User: The target is an anti-sigma factor antagonist from Lentzea.

Target sequence: MNALFRSDETEPLTITTHTCQGFPVTAVHGEIDMCTEELFCVVLKRQLANKPSVLVVDLRGVTFLGSSGIHVLLAGHTDAQLIGTRFAVVANQRAVLMPLSVTGLDLVFDLHHDLHEALRVHAA

Starting minibinder: EEEEDEFEELLRYLIGQLSRDPGYKELAEILAEYRNNGVDEEELVAILEQIARRLKKESKDPVLAHIIERFLRRIRR

This is the structural model for those sequences.
Amino acid sequence: MNALFRSDETEPLTITTHTCQGFPVTAVHGEIDMCTEELFCVVLKRQLANKPSVLVVDLRGVTFLGSSGIHVLLAGHTDAQLIGTRFAVVANQRAVLMPLSVTGLDLVFDLHHDLHEALRVHAA
Amino acid sequence: EEEEDEFEELLRYLIGQLSRDPGYKELAEILAEYRNNGVDEEELVAILEQIARRLKKESKDPVLAHIIERFLRRIRR
Repeated sequence: MNALFRSDETEPLTITTHTCQGFPVTAVHGEIDMCTEELFCVVLKRQLANKPSVLVVDLRGVTFLGSSGIHVLLAGHTDAQLIGTRFAVVANQRAVLMPLSVTGLDLVFDLHHDLHEALRVHAA
Repeated sequence: EEEEDEFEELLRYLIGQLSRDPGYKELAEILAEYRNNGVDEEELVAILEQIARRLKKESKDPVLAHIIERFLRRIRR
């Protein structure tokens, strides 16, 4: 299930969805802020509606994670718990790791530095 | 040195966050002047407190309010 989602404004956000090793992966590129967070929110809701066993959110392409994007991630994590979906986040850059650390959410999220590590941990 | 690096990262993050919101652009510019010119800490604290009060008044963005609280604690110890 491969799809491309894109914003066209001055702060472009590109989101792709695909399957990697049997798990749905949502890969995000660009800036997640108040102008683009709605697209991110809609895509995550679509992916969770499929009730996968695991949803991987790959943020390695994110150049800015605004507070609204953190809110969307937390909402997605909560929604995943309610439906029994394991919610894995992939990030390795300060643009994402720093705001997550400041808010303490790096200790709440199932956070991995590498996509293959995230897939390996969730492989049954 | 690690503390100085984290202070700088938080300040850059707050400037970036606020400059993306037209309602906070002027306050973001004042914070950027602090970073570039080194205005005194009292002015920085006043600006951050103004932003936090506005966020609370508007019932807006508890994540950002939390980040600002964290920053204020580092300035005040």

Expert: All structures and binding outcomes here are computed, not measured.

User: The first variant changes Y to H at position 13 and H to V at position 66. The binder's Y13 lies against the target's F64, M98 and P99 and hydrogen-bonds to the backbone of L65 and S67, while its H66 touches target T103. Is predicted binding up, down or flat?

Expert: Far down, with no reliable placement of the binder. Shrinking the well-connected tyrosine is a plausible cause, but the edits cannot be separated.

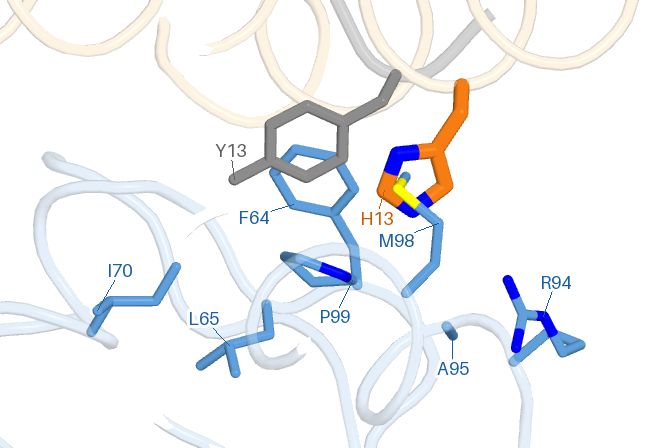
Y to H at position 13, overlaid on the earlier pose near target F64, M98 and P99, with the old side chain gray, the new orange and the target blue. Throughout, dashed lines are the polar contacts of just the one model drawn; the text counts only contacts that most of the models share.

User: Binder R20, in helix 1, salt-bridges the target's E31 and D33 and touches F64. Does R to L at position 20 make the binder less effective?

Expert: Yes, in the prediction. Leucine reaches target D33 and M34, but the salt bridges vanish, as does binder D21's contact with M34. This acidic patch probably needs a positive partner.

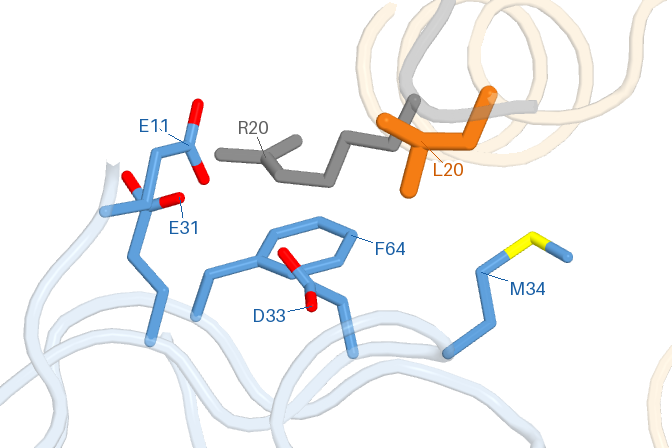
R to L at position 20, near target E31, D33, M34 and F64.

User: Does Y to W at position 13, facing target F64, M98 and P99, reduce predicted affinity?

Expert: No, it raises it, and this variant becomes the current lead. Tryptophan keeps those contacts and the bond to target L65's backbone, trading the S67 bond for close contact with G66 and S67. The larger ring likely fills the site better.

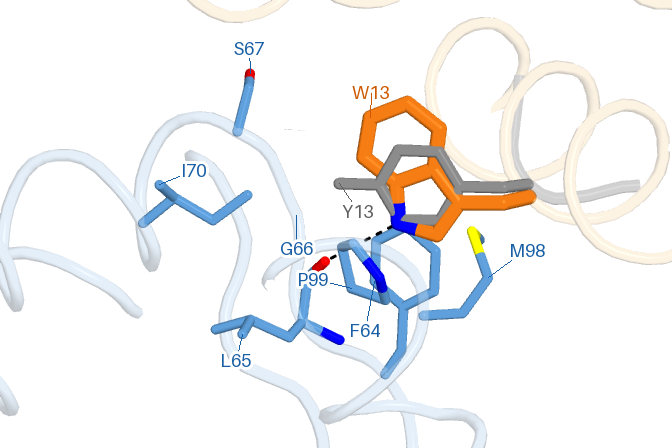
Y to W at position 13, among target F64, L65, G66, S67, M98 and P99.

User: Binder Q17 hydrogen-bonds to the side chain and backbone of target S67. Is Q to K at position 17 tighter or looser than the current lead?

Expert: Much looser by prediction, with no dependable pose. Glutamine both donates and accepts hydrogen bonds, whereas lysine only donates, which may not suit this spot.

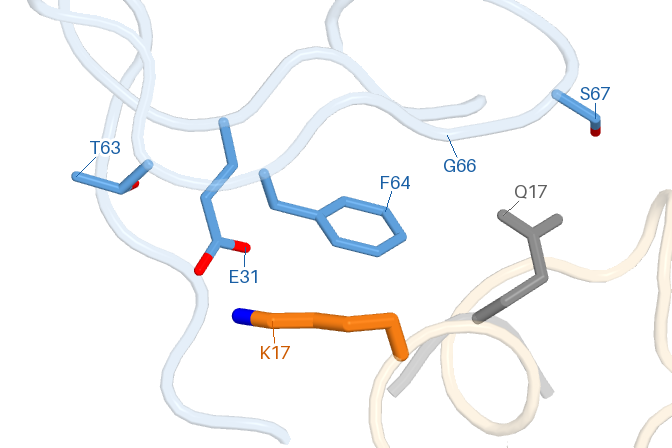
Q to K at position 17, near target F64, G66 and S67.

User: Binder D21 sits in a loop against target M34. Where does binding go with D to I at position 21?

Expert: Down, as modelled. Isoleucine only grazes M34. Although it is hydrophobic like methionine, its branched shape may fit this loop poorly.

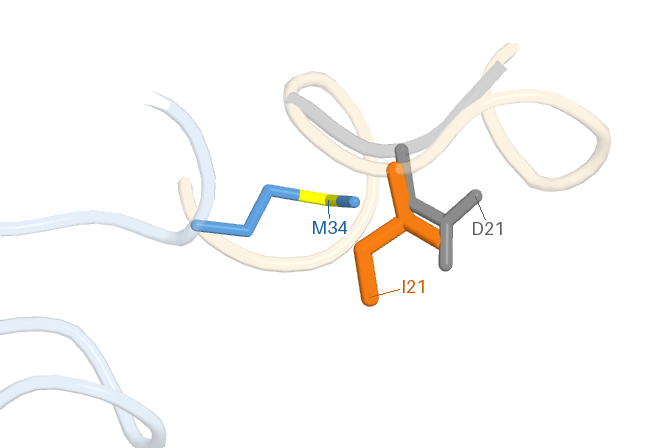
D to I at position 21, beside target M34.

User: Binder E9 salt-bridges target R94, and W13 covers the patch around F64 and P99. Do E to R at position 9 and W to A at position 13 together make binding less effective?

Expert: Yes, far less in the prediction, which finds no convincing pose. Arginine could repel target R94 and alanine removes the ring, so either might be responsible.

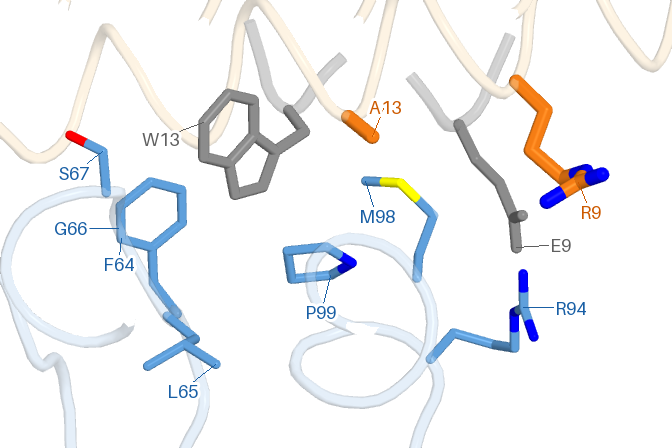
W to A at position 13 and E to R at position 9, overlaid on the earlier pose near target F64, R94, M98 and P99.

User: Does Q to H at position 17, replacing the amide bonded to target S67, reduce affinity?

Expert: Yes, computed affinity falls. Histidine touches target G66 and still hydrogen-bonds to S67, but not to its backbone. Elsewhere the binder gains contact with target H71 and loses some with M98 and V102, suggesting that the ring shifts the fit.

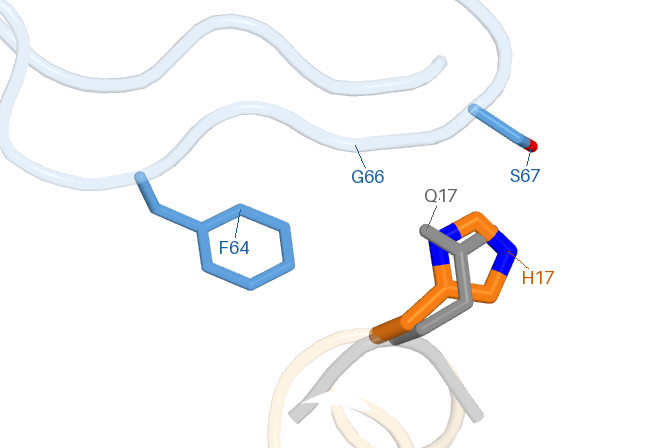
Q to H at position 17, near target F64, G66 and S67.

User: Next come Q to I at position 17 and D to E at position 21, the binder's contacts with target S67 and M34. Tighter or looser?

Expert: Predicted looser. Glutamate still touches M34, while isoleucine rests against target F64, G66 and S67 without hydrogen bonding. The binder's I67 and R70 also stop packing against target V102. The missing hydrogen bonds are a likely cost, though neither edit is isolated.

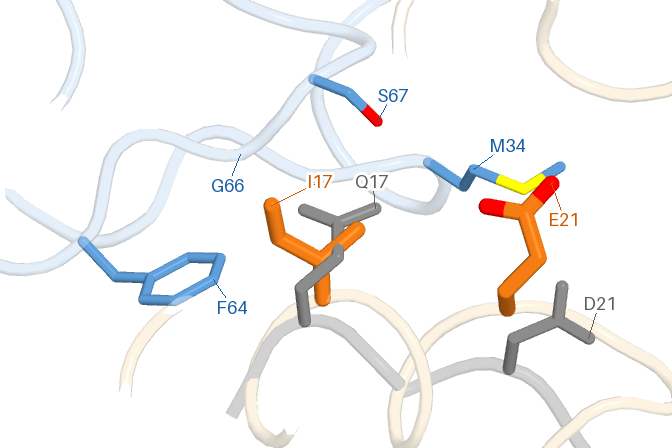
Q to I at position 17 and D to E at position 21, near target M34, F64, G66 and S67.

User: Binder H66, in helix 4, leans on target T103. Is binding up, down or flat after H to L at position 66?

Expert: Up, by prediction, making this the current lead. Leucine touches the same T103, so the contacts alone don't explain the gain. A nonpolar side chain may sit better against threonine's methyl group.

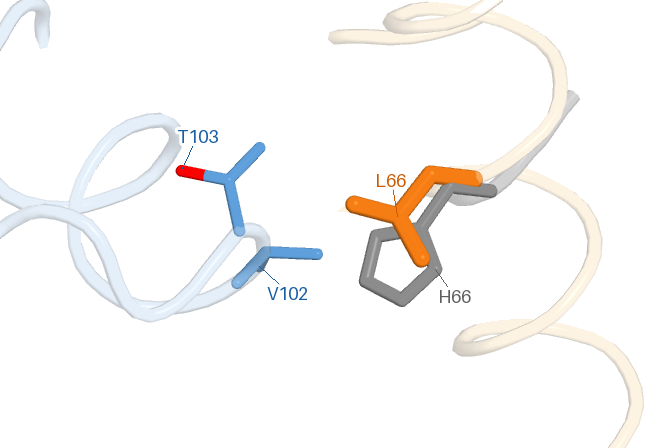
H to L at position 66, near target V102 and T103.

User: Binder I67 nestles against target V102 and T103. Does I to S at position 67 leave the binder less effective?

Expert: Yes, much less, as modelled. Serine hardly reaches either residue. Being small and polar, it probably leaves a gap where isoleucine supplied hydrophobic contact.

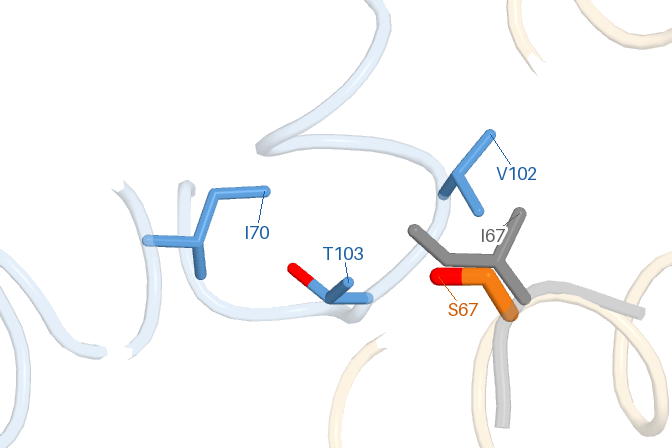
I to S at position 67, near target I70, V102 and T103.

User: Does Q to S at position 17, another edit to the partner of target S67, reduce predicted affinity?

Expert: Yes, sharply. Serine merely brushes target F64, and binder L66 loses touch with target T103. Polarity alone seems insufficient without the length to reach S67.

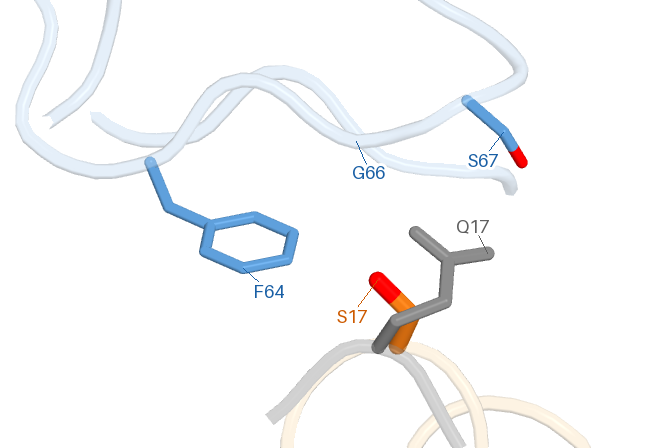
Q to S at position 17, near target F64, G66 and S67.

User: Is R to F at position 20, where arginine pairs with target E31 and D33, tighter or looser than the current lead?

Expert: Far looser in the prediction. Like leucine, phenylalanine touches target D33 and M34 but cannot form salt bridges. A new hydrogen bond from binder D61 to target H71 doesn't compensate, which again points to the value of the charge.

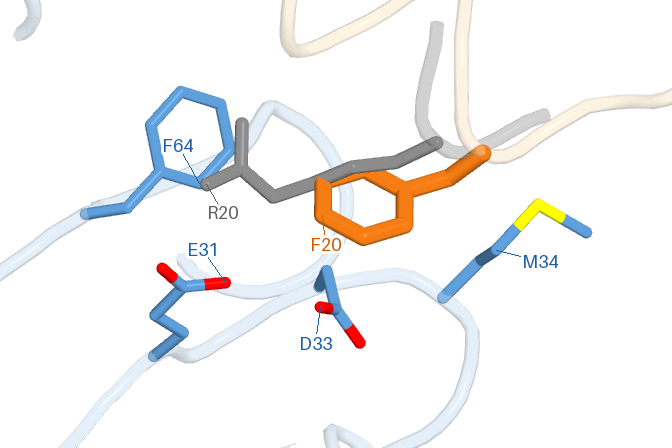
R to F at position 20, near target E31, D33, M34 and F64.

User: Binder Q17 holds target S67, and binder I67 meets target V102 and T103. What happens to binding with Q to H at position 17 plus I to W at position 67?

Expert: It is predicted to drop steeply, and the pose becomes uncertain. Histidine alone cost less in an earlier lead, so tryptophan probably adds harm, perhaps by crowding the interface.

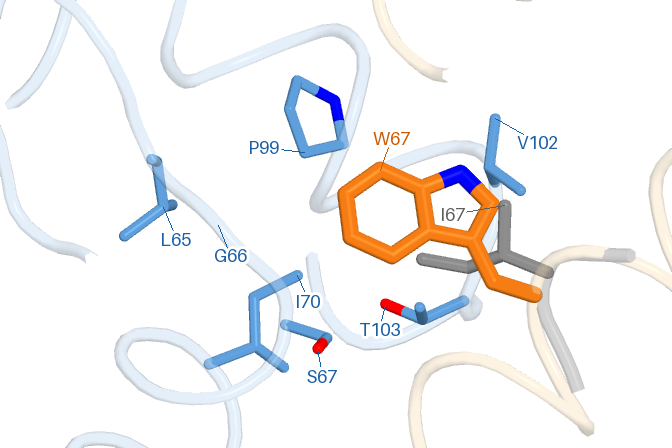
I to W at position 67, near target I70, P99, V102 and T103.

User: Binder W13 spans target F64, G66, S67, M98 and P99 and bonds to L65's backbone. Does W to F at position 13 make binding less effective?

Expert: Yes, the computed loss is large. Phenylalanine keeps most of the packing but loses the S67 contact and the L65 bond. Tyrosine and tryptophan each donate a hydrogen bond here, so an aromatic ring alone appears not to be enough.

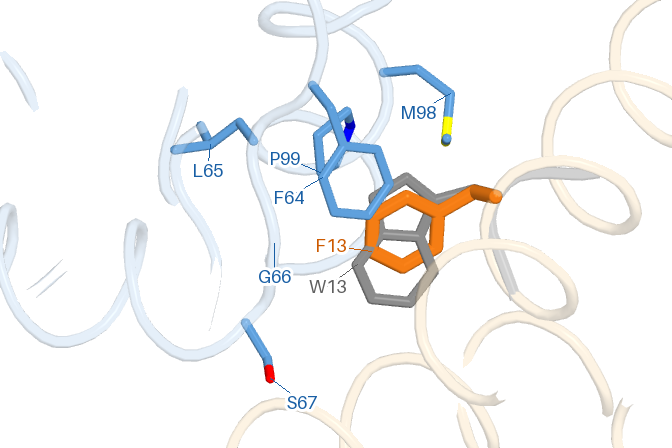
W to F at position 13, among target F64, L65, G66, S67, M98 and P99.

User: Binder E9 pairs with target R94 and touches M98, while binder R70 lies against target V102 and bonds to its backbone. Do E to V at position 9 and R to V at position 70 reduce affinity?

Expert: Yes, predicted affinity declines. The valines still touch M98 and V102, respectively, but the salt bridge and backbone bond are gone. Either loss could account for the result.

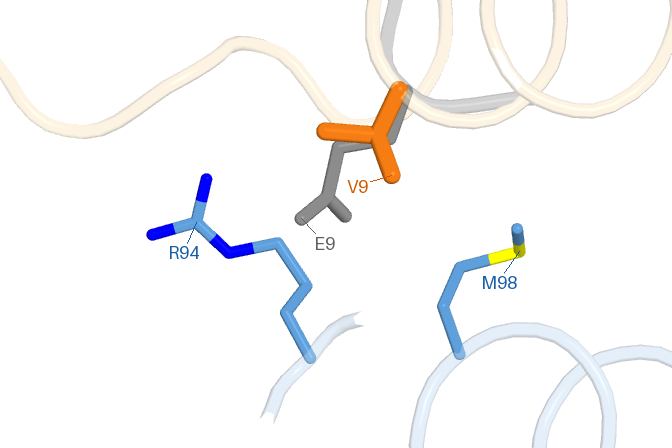
E to V at position 9, near target R94 and M98.

User: Binder L10, in helix 1, contacts target M98 and V102. Is L to F at position 10 tighter or looser?

Expert: Neither; predicted affinity is about the same, and the current lead stays. Phenylalanine keeps V102 but loses M98. Helix 4 gives up some packing while binder R70 gains a bond to target T103's backbone, so the changes may cancel.

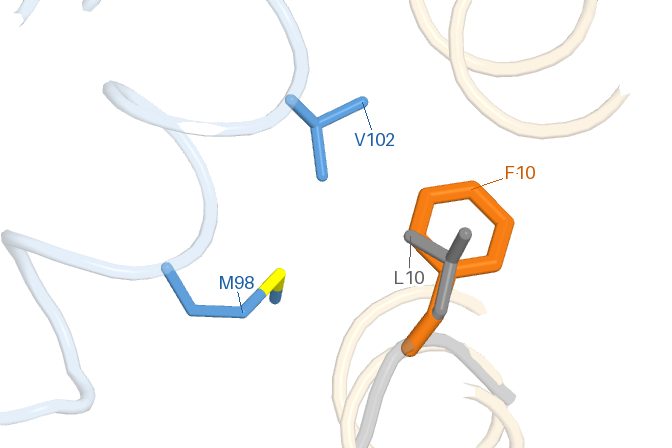
L to F at position 10, near target M98 and V102.

User: Now take L to I at position 10, against target M98 and V102, with G to D at position 16, where glycine scarcely meets target F64. Up, down or flat?

Expert: Up, as computed, so this becomes the current lead. Isoleucine retains leucine's contacts, aspartate rests against F64, and binder R70 gains a bond to target T103's backbone. The added contacts may help, as may replacing a flexible glycine within a helix, but neither edit can be credited alone.

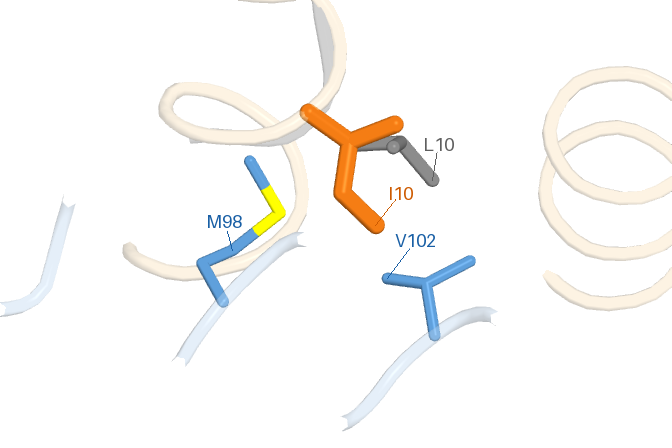
L to I at position 10, near target M98 and V102.

User: Which design is best overall?

Expert: That last variant, predicted to bind far better than the start and with a confidently modelled interface. It carries L to I at position 10, Y to W at position 13, G to D at position 16 and H to L at position 66.

Final sequence: EEEEDEFEEILRWLIDQLSRDPGYKELAEILAEYRNNGVDEEELVAILEQIARRLKKESKDPVLALIIERFLRRIRR

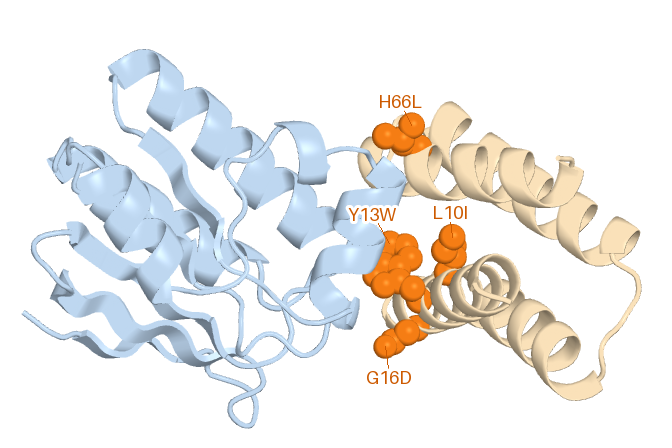
The final complex, with the target pale blue, the binder pale orange and side chains that differ from the start as orange spheres.

User: What does this target want from a binder?

Expert: On helix 1, the predictions favor a large aromatic hydrogen-bond donor at position 13, with tryptophan the best tried, covering target F64, M98 and P99. They also favor glutamine at 17 for target S67 and arginine at 20 for target E31 and D33. In the following loop, aspartate at 21 does better than isoleucine.

Around target M98, V102 and T103, they favor medium-sized hydrophobic side chains at binder positions 10, 66 and 67, although 10 tolerates phenylalanine. The binder's E9, D16 and R70 look worth keeping, but the evidence comes only from paired edits.

The edits predicted to be worth avoiding are those that remove the donor or the bulk at 13, replace glutamine at 17, make 20 hydrophobic, or put a small polar residue, and probably a very bulky one, at 67.